A helical minibinder against dihydroneopterin aldolase

The starting design is a 78-residue minibinder that lays its second and third helices against 7,8-dihydroneopterin aldolase from Flavobacteriales. Nothing here has been made or tested at the bench; all structures and binding outcomes are computed.

Target sequence: MGIVKVTDLLVYGYHGCLKEEAVIGSEYLINIKAWTNIEKAAASDSLADAVDYVLLSDIAKNEMKKRANLLENVVERIITESFKACANIKKLKVCLAKLNPPTNSDAKSVSVSLTRKSK

Starting binder: NNEKEMEKLIAFYFRMEKKGLVKKSFKRLFHRYYKQYKKYLKMAKKGDEEARKILKVLRIKLRKIIKNVKRELAKRNQ

Computed backbone of the complex, before any changes:
Amino acid sequence: MGIVKVTDLLVYGYHGCLKEEAVIGSEYLINIKAWTNIEKAAASDSLADAVDYVLLSDIAKNEMKKRANLLENVVERIITESFKACANIKKLKVCLAKLNPPTNSDAKSVSVSLTRKSK
Amino acid sequence: NNEKEMEKLIAFYFRMEKKGLVKKSFKRLFHRYYKQYKKYLKMAKKGDEEARKILKVLRIKLRKIIKNVKRELAKRNQ
């Protein structure tokens, strides 16, 4: 069992409950960790046995284009679409962080993280 | 007032940018928000109430970017 990662994927998005966020937008960092059988892919040298990190990145970018009020909704979609697209994922963790949120607090980011095992 | 404070902060930002003291990531984000700020400031001065609401949020975002620039500069002087 090993891990395939997408680290600090920077995506601009328009999520949030504040109506002005839908106009202005924010920067987001996405971190994806996929647990998979690395040994099988290493032996076969076949993408069919691997978790394709380009595919995971593209799924995340695509779901980020679909505005949501809650970051939970976006993370759920990224997880769902990733499992649909890649059967080799055994466990998937996705963290979505909104950078410099539009509050008067000094928080550098607010984030939602969800981990799910395959069925 | 908030407008005068924002003008001073923006002037500070451009002085630091001209000196080459602003990280690429802060520069990219500042210019994205500043373009929107100029647009909505013009609309708000013409009486657009929705533009005034957007401008309030843009001021928060610009203040946070400029604060981050100040923090980064302070770290470099240590």

Binder Tyr33, Gln36, Tyr40, Ile54, Val57, Leu58 and Lys61 gather around a hydrophobic patch formed by Val23 and Ile24 on a target helix. To one side, helix 2 reaches the target's strand residues Tyr12 and Glu27. To the other, helix 3 runs along the target loop from Asn100 to Lys108. Each step mutates the best binder so far, the incumbent, and is judged against it.

We begin with F14K and N68Q. Binder Phe14, in helix 1, has no consistent contact with the target, while Asn68 hydrogen-bonds to target Asn100. The pair produces roughly equivalent predicted binding, so the starting design stays. Neither new side chain settles against the target, and the salt bridges from binder Arg28 to target Glu27 and from binder Arg71 to target Asp106 disappear. The contacts do not explain why these losses cost so little.

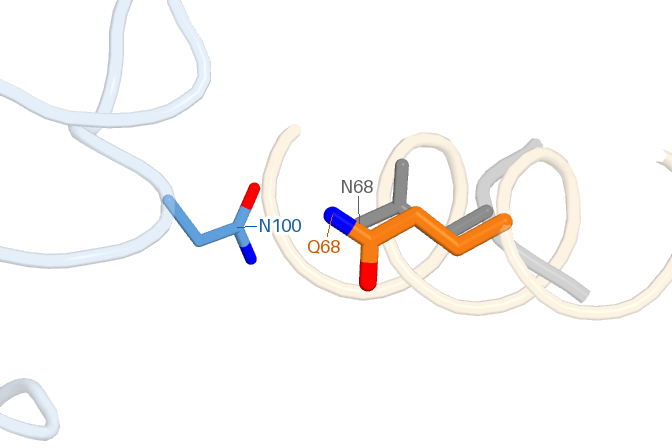
N68Q near target Asn100, with the old side chain gray, the new one orange and target residues blue, as in all the close-ups. These views use one predicted model apiece and draw its polar contacts as dashes; the description keeps to bonds found in a majority of the models.

Next come L29V and K64S. Binder Leu29 rests against target Glu27, and Lys64 hydrogen-bonds to the target backbone at Pro101, Thr103 and Ser105. In the prediction, this variant performs better and becomes the incumbent. Val29 keeps the Glu27 contact and Ser64 now hydrogen-bonds to target Asn100, though binder Gln36 loses its bond to the target's Val23 backbone. A short polar side chain may suit the loop better than lysine, but either mutation could be responsible.

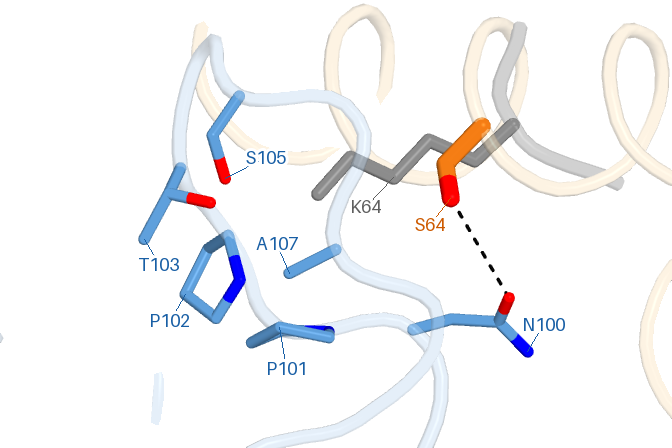
K64S beside target Asn100, Pro101, Pro102, Thr103 and Ser105.

K53Q and V57W alter helix 3, where Lys53 lies against target Glu20 and Val57 against Glu20 and Ile24. The modeled complex suggests much looser binding, and both are dropped. The binder no longer finds a reliable position on the target. I suspect tryptophan is too bulky for the valine's place, although the mutations are not separated.

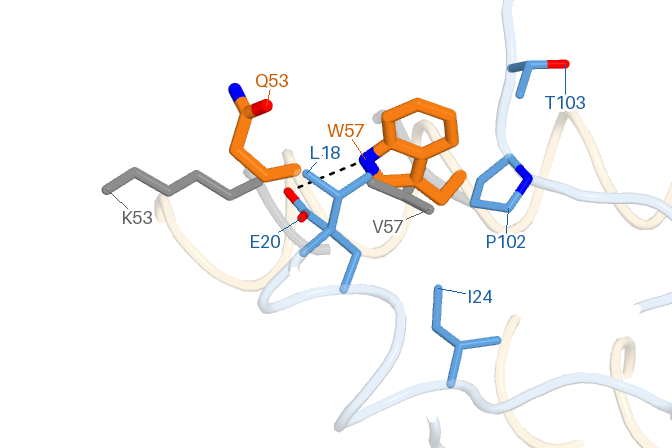
V57W and K53Q with target Leu18, Glu20, Ile24 and Pro102.

K67R replaces a binder lysine that forms a salt bridge with target Asp106. With arginine in place, the binder is expected to bind about the same, so lysine stays. Arg67 keeps the bridge and adds some packing against the aspartate. Either positive side chain appears to serve.

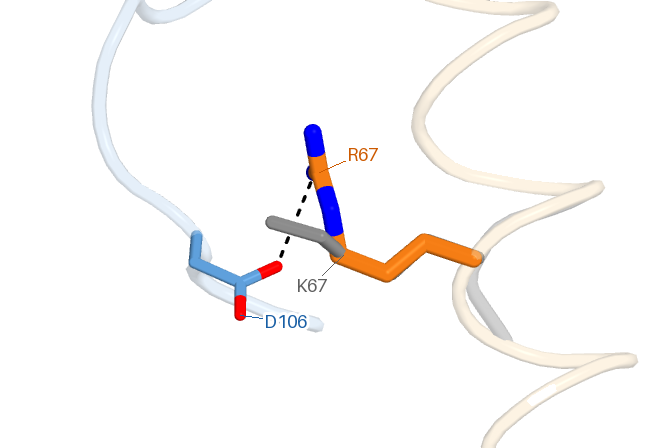
K67R next to target Asp106.

K53W changes only the binder lysine resting on target Glu20. It produces looser predicted binding and is set aside. The tryptophan still touches Glu20, so a missing contact is not the explanation. Lysine may offer the glutamate a favorable positive charge, even without a salt bridge, which an indole cannot.

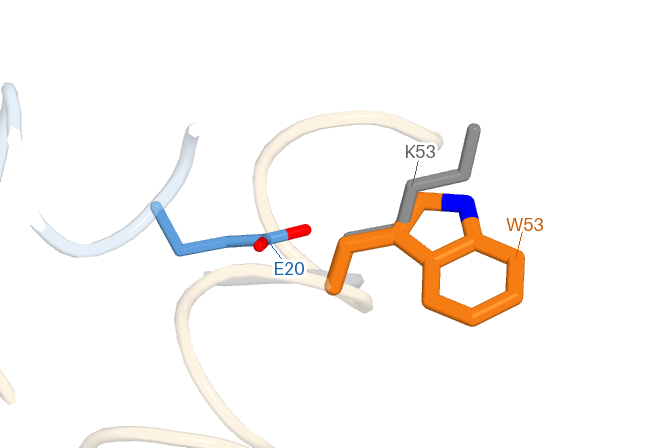
K53W against target Glu20.

I65V trims a methyl group from a binder residue that, in the incumbent, sits against target Asn100. The variant is predicted to perform better and is carried forward. Val65 keeps that contact, and neighboring Ser64 now nestles against Asn100 as well as hydrogen-bonding to it. The smaller side chain probably lets helix 3 settle more closely on the loop.

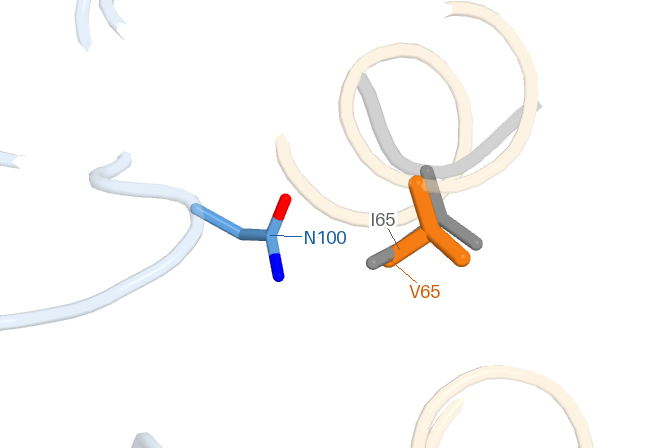
I65V beside target Asn100.

Q36M is now combined with another try of N68Q. Binder Gln36 touches target Ile24 and hydrogen-bonds to its backbone, and Asn68 bonds to target Asn100. The model suggests that the pair tightens binding, and both join the incumbent. Met36 gives up the hydrogen bond but stays against Ile24, a natural partner for a nonpolar side chain. Gln68 this time holds Asn100 and also reaches target Lys108. Its earlier neutral showing came in a different background, so it cannot tell us which mutation helps here.

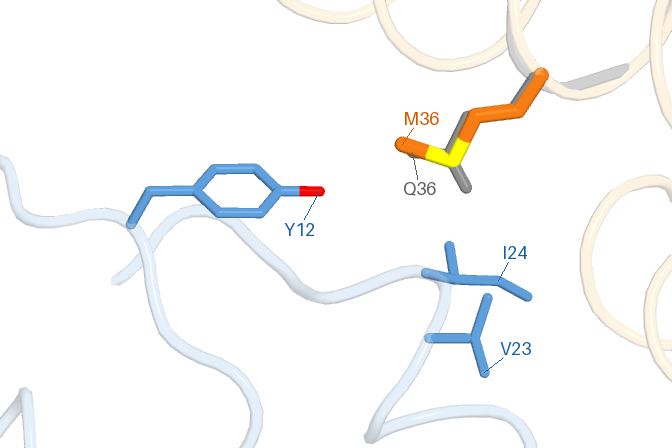
Q36M with target Tyr12, Val23 and Ile24.

R28E and S64A act on opposite flanks. Binder Arg28 forms a salt bridge with target Glu27, and Ser64 both touches and hydrogen-bonds to target Asn100. With these in place, the binder is expected to bind far worse, and the incumbent stands. Glu28 makes no lasting contact, plausibly repelled by Glu27, and Ala64 touches Asn100 but has no hydroxyl to offer. Binder Gln68 also loses its bond to Asn100, and Arg71 its bridge to target Asp106. Either mutation could contribute.

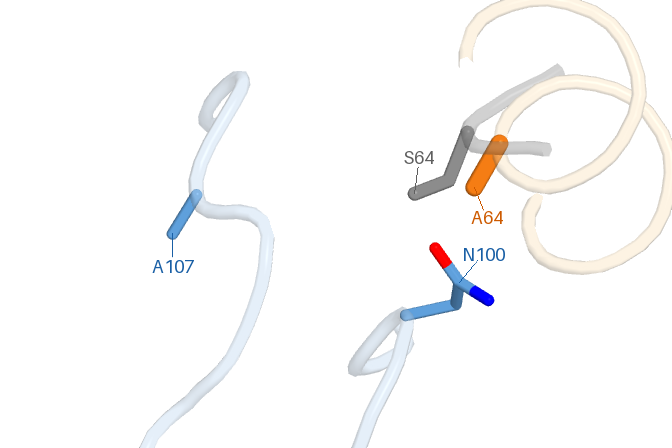
S64A near target Asn100 and Ala107.

R28Y and R32V replace the binder arginines that pair with target Glu27 and lie against target Tyr12, respectively. Together they produce much looser predicted binding and are discarded. Tyr28 only grazes Glu27, while Val32 still meets Tyr12. The lost salt bridge is the visible change, but the shorter, uncharged side chain at 32 may matter too.

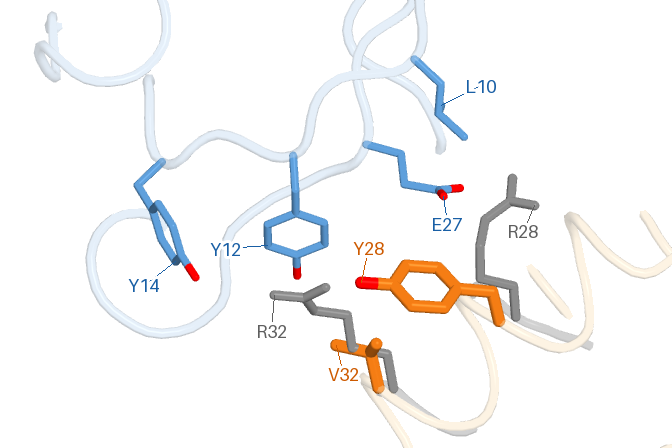
R32V and R28Y over target Leu10, Tyr12, Tyr14 and Glu27.

The next step makes L58K and K67Q. Binder Leu58 sits against target Ile24, and Lys67 pairs with target Asp106. The variant performs far worse in the prediction, with no dependable docked arrangement, and is not kept. Putting a charge against Ile24 would be costly, since it must shed water with no partner to compensate. Glutamine at 67 also cannot form the salt bridge.

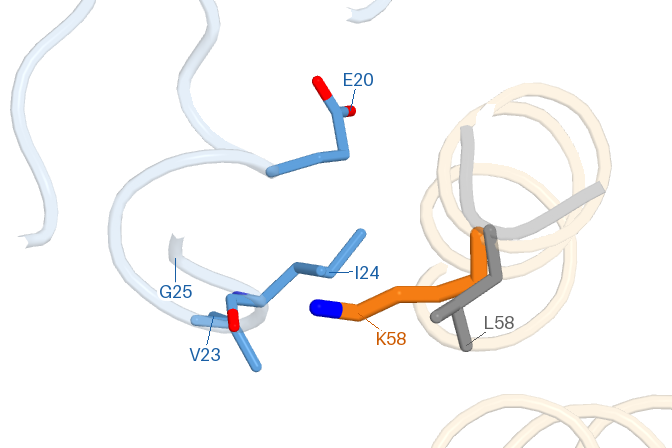
L58K, with the variant laid onto the earlier design's pose, near target Glu20, Val23, Ile24 and Gly25.

Y33L comes with S64K, which restores the original lysine. Binder Tyr33 leans on target Ile24, and Ser64 bonds to target Asn100. The modeled complex points to a large loss of binding, so neither is retained. Leu33 hardly reaches Ile24. Lys64 returns to the target backbone at Pro101 and Ser105, while binder Val65, Lys67 and Gln68 lose their contacts with target Asn100, Asp106 and Lys108, respectively. The long lysine may prop the helix off the loop, on top of poorer coverage of Ile24.

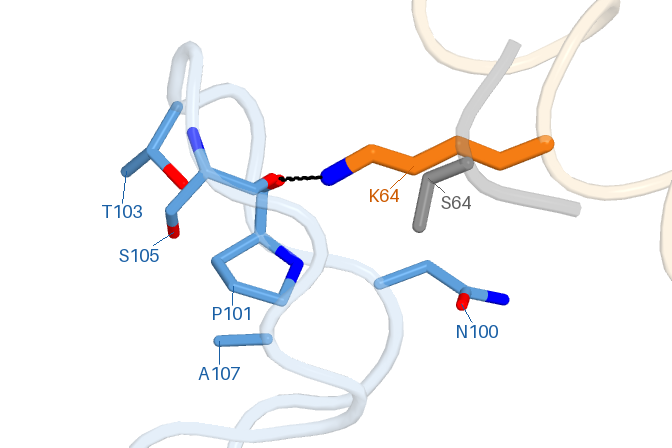
S64K with target Asn100, Pro101, Thr103, Ser105 and Ala107.

M6A shortens a residue in binder helix 1 that has no regular contact with the target. With alanine there, predicted binding is essentially the same, and the incumbent is unchanged. Ala6 makes no contact either, which presumably explains the indifference.

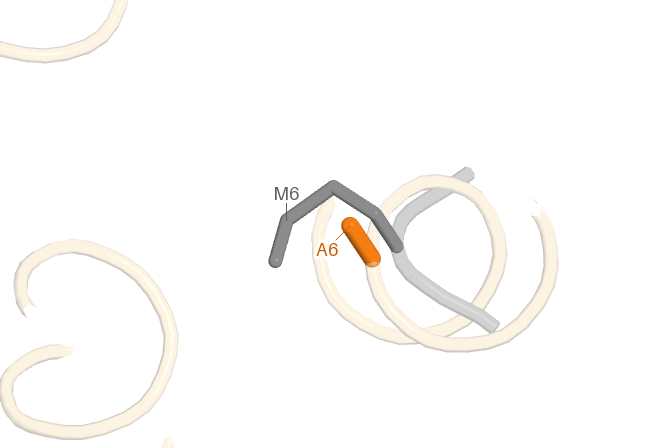
M6A, with no target residue close enough to be drawn.

R28V is paired with K61Y. Binder Arg28 bridges to target Glu27, while Lys61 lies against target Ile24 and Pro102 and hydrogen-bonds to Ser26 and the Asn100 backbone. The pair produces looser computed binding and is rejected. Val28 scarcely meets Glu27, and Tyr61 keeps the packing without the hydrogen bonds. Binder Ser64 and Gln68 lose their bonds to Asn100 too. New bonds from binder Arg32 to target Tyr12 and Tyr14, and from binder Tyr33 to the target's Gly25 backbone, apparently do not compensate.

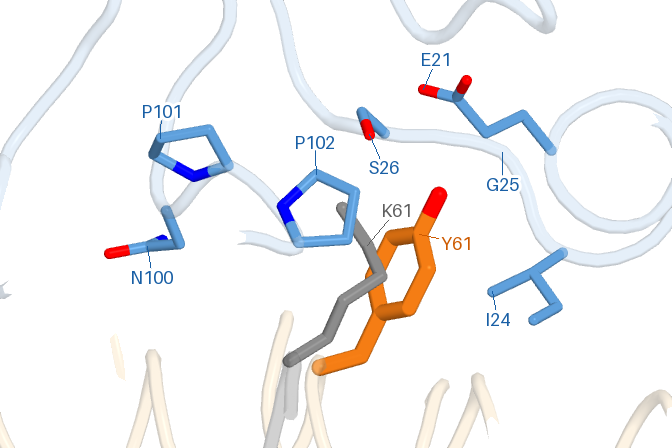
K61Y among target Ile24, Ser26, Asn100 and Pro102.

R28L and V57W change the binder's partner for target Glu27 and the valine against target Glu20 and Ile24. The variant is predicted to perform far worse and is dropped, with no trustworthy placement on the target. Both designs carrying Trp57 behave this way, which strengthens the case for crowding, though each has a second mutation.

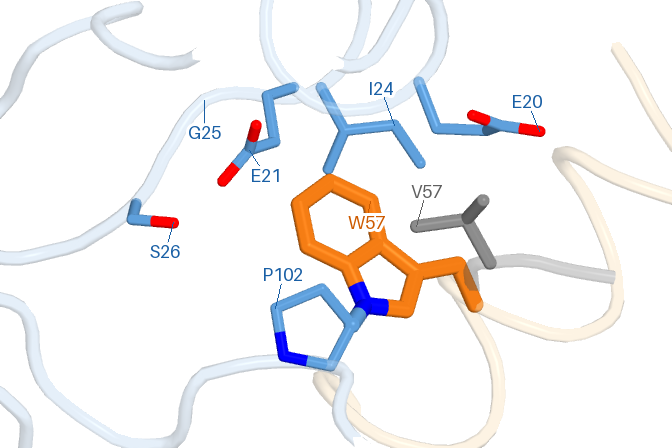
V57W with target Glu20, Glu21, Ile24 and Pro102.

Y33F and K61I both concern binder residues touching target Ile24, with Lys61 also contacting target Pro102, Ser26 and Asn100. The model suggests that they loosen binding, and the incumbent remains. Phe33 still covers Ile24, but Ile61 keeps only Pro102, and binder Ser64 loses its bond to Asn100. On helix 2, Arg32 gains a salt bridge to target Glu27 as Val29 loses touch with it. As with tyrosine at 61, the missing lysine hydrogen bonds are a likely cost, though Y33F cannot be excluded.

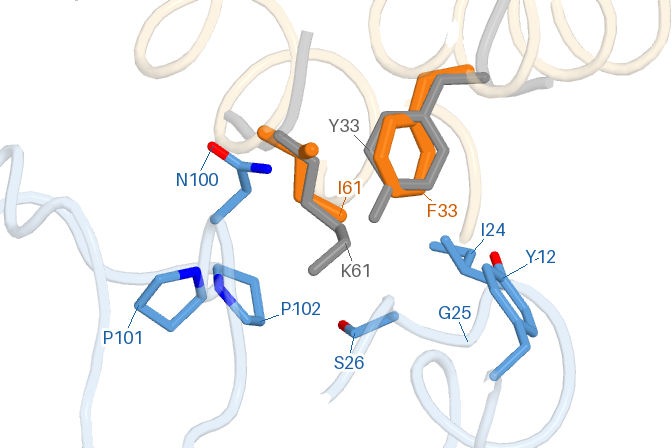
K61I and Y33F around target Ile24, Ser26, Asn100 and Pro102.

L58R changes just the binder leucine against target Ile24. With arginine in place, the binder is expected to bind far worse, and leucine stays. No convincing docked structure emerges. This single mutation is enough to undo the modeled interface and, together with the L58K result, argues that the site cannot accommodate a long, charged side chain.

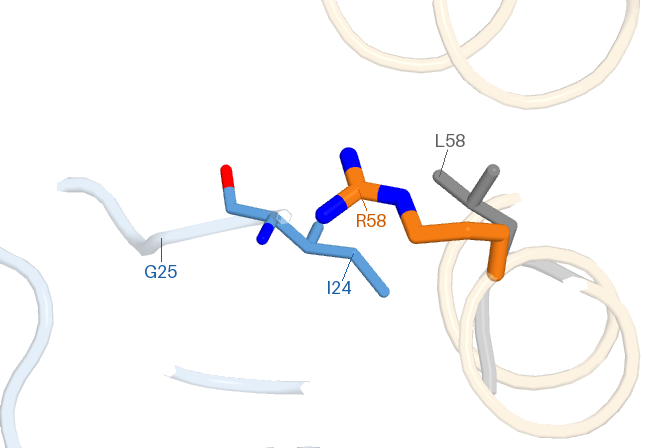
L58R, with the variant laid onto the earlier design's pose, beside target Ile24 and Gly25.

R28Y returns with Y40K. Binder Arg28 pairs with target Glu27, and Tyr40 covers target Val23. The combination produces looser predicted binding and is not adopted. Tyr28 just brushes Glu27, and Lys40 makes no stable contact. Binder Arg32 again picks up bonds to target Tyr12 and Tyr14, and binder Tyr33 to target Gly25, but these seem a poor exchange for the salt bridge and the cover over Val23.

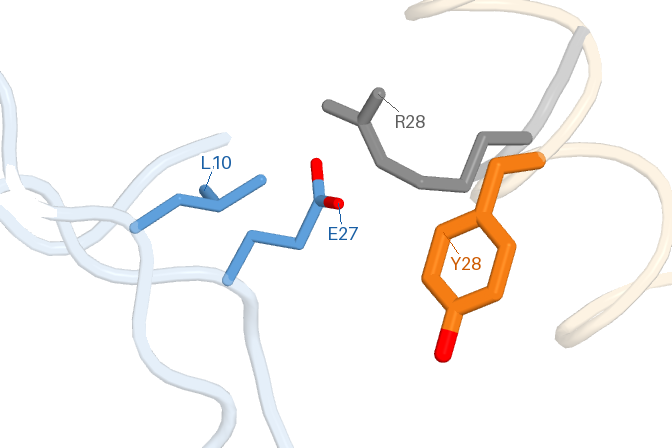
R28Y near target Leu10 and Glu27.

V65M lengthens the binder side chain that touches target Asn100. This variant performs worse in the prediction, so valine stays. Met65 still meets Asn100, but binder Ser64 loses its hydrogen bond there and Arg71 its bridge to target Asp106, while helix 2 gains bonds to target Tyr14 and Gly25. With valine favored over both isoleucine and methionine, space here looks limited.

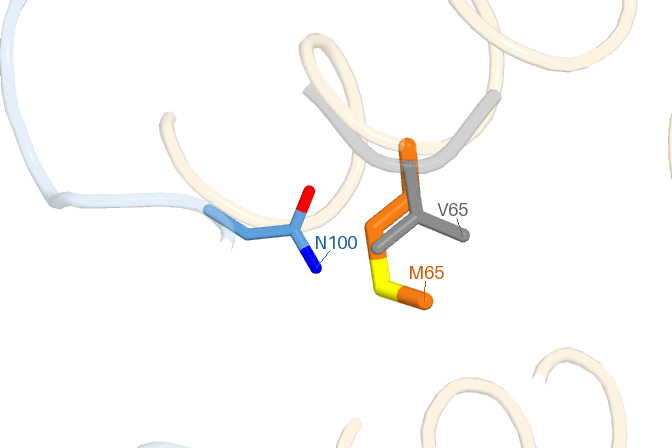
V65M against target Asn100.

S64D puts a carboxylate in place of the binder hydroxyl that bonds to target Asn100. The modeled complex suggests much weaker binding, and serine is retained. Asp64 makes only glancing contact with target Pro101, Thr103 and Ser105, and binder Val65 and Gln68 lose their packing against target Asn100 and Lys108. Aspartate cannot donate a hydrogen bond, and its charge probably sits badly among the loop's backbone carbonyls.

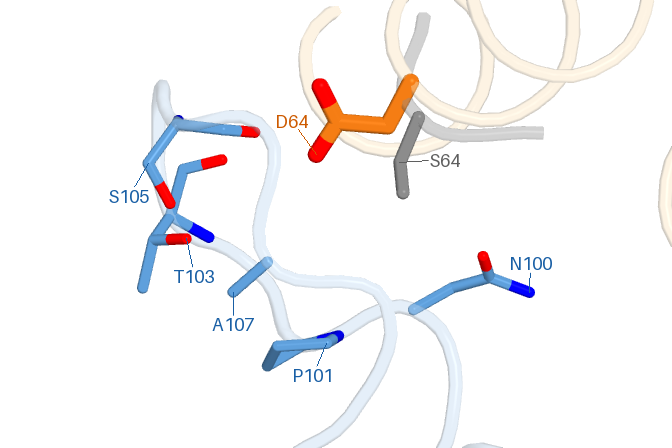
S64D beside target Asn100, Pro101, Thr103 and Ser105.

The best design overall carries L29V, Q36M, K64S, I65V and N68Q. It is predicted to bind far better than the start, with a confidently modeled interface.

Final binder: NNEKEMEKLIAFYFRMEKKGLVKKSFKRVFHRYYKMYKKYLKMAKKGDEEARKILKVLRIKLRSVIKQVKRELAKRNQ

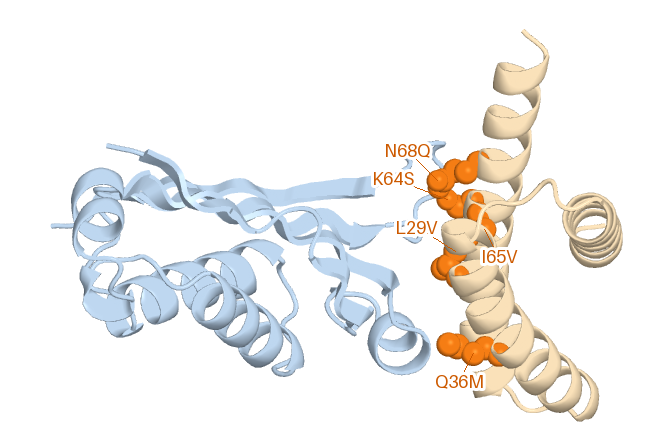
The whole final complex, with the target pale blue, the binder pale orange and side chains that differ from the start as orange spheres.

What the predictions favor on this target is, first, a fitted nonpolar surface around its Val23 and Ile24. In the binder that means aromatic rings at 33 and 40, with Met36, Ile54, a compact Val57 and Leu58. Avoid positive charge at 58 and, on less direct evidence, tryptophan at 57. Binder Lys61 seems valuable because its chain touches target Ile24 and Pro102 while its amine bonds to Ser26 and the Asn100 backbone.

Beside target Asn100, the predictions favor small binder residues: serine at 64, able to donate a hydrogen bond, and valine at 65, with Gln68 reaching in alongside. Aspartate at 64 and methionine at 65 are disfavored even as single mutations.

Around the edge, they favor positive binder side chains facing the target's acids: Arg28 at Glu27, Lys53 rather than tryptophan at Glu20, and lysine or arginine at 67, along with Arg71, at Asp106. Every replacement of Arg28 fares worse in the models, though always alongside another mutation. Extra hydrogen bonds from helix 2 to target Tyr12, Tyr14 or Gly25 turn up in several variants predicted to be weaker, so they are not worth pursuing at the expense of these contacts.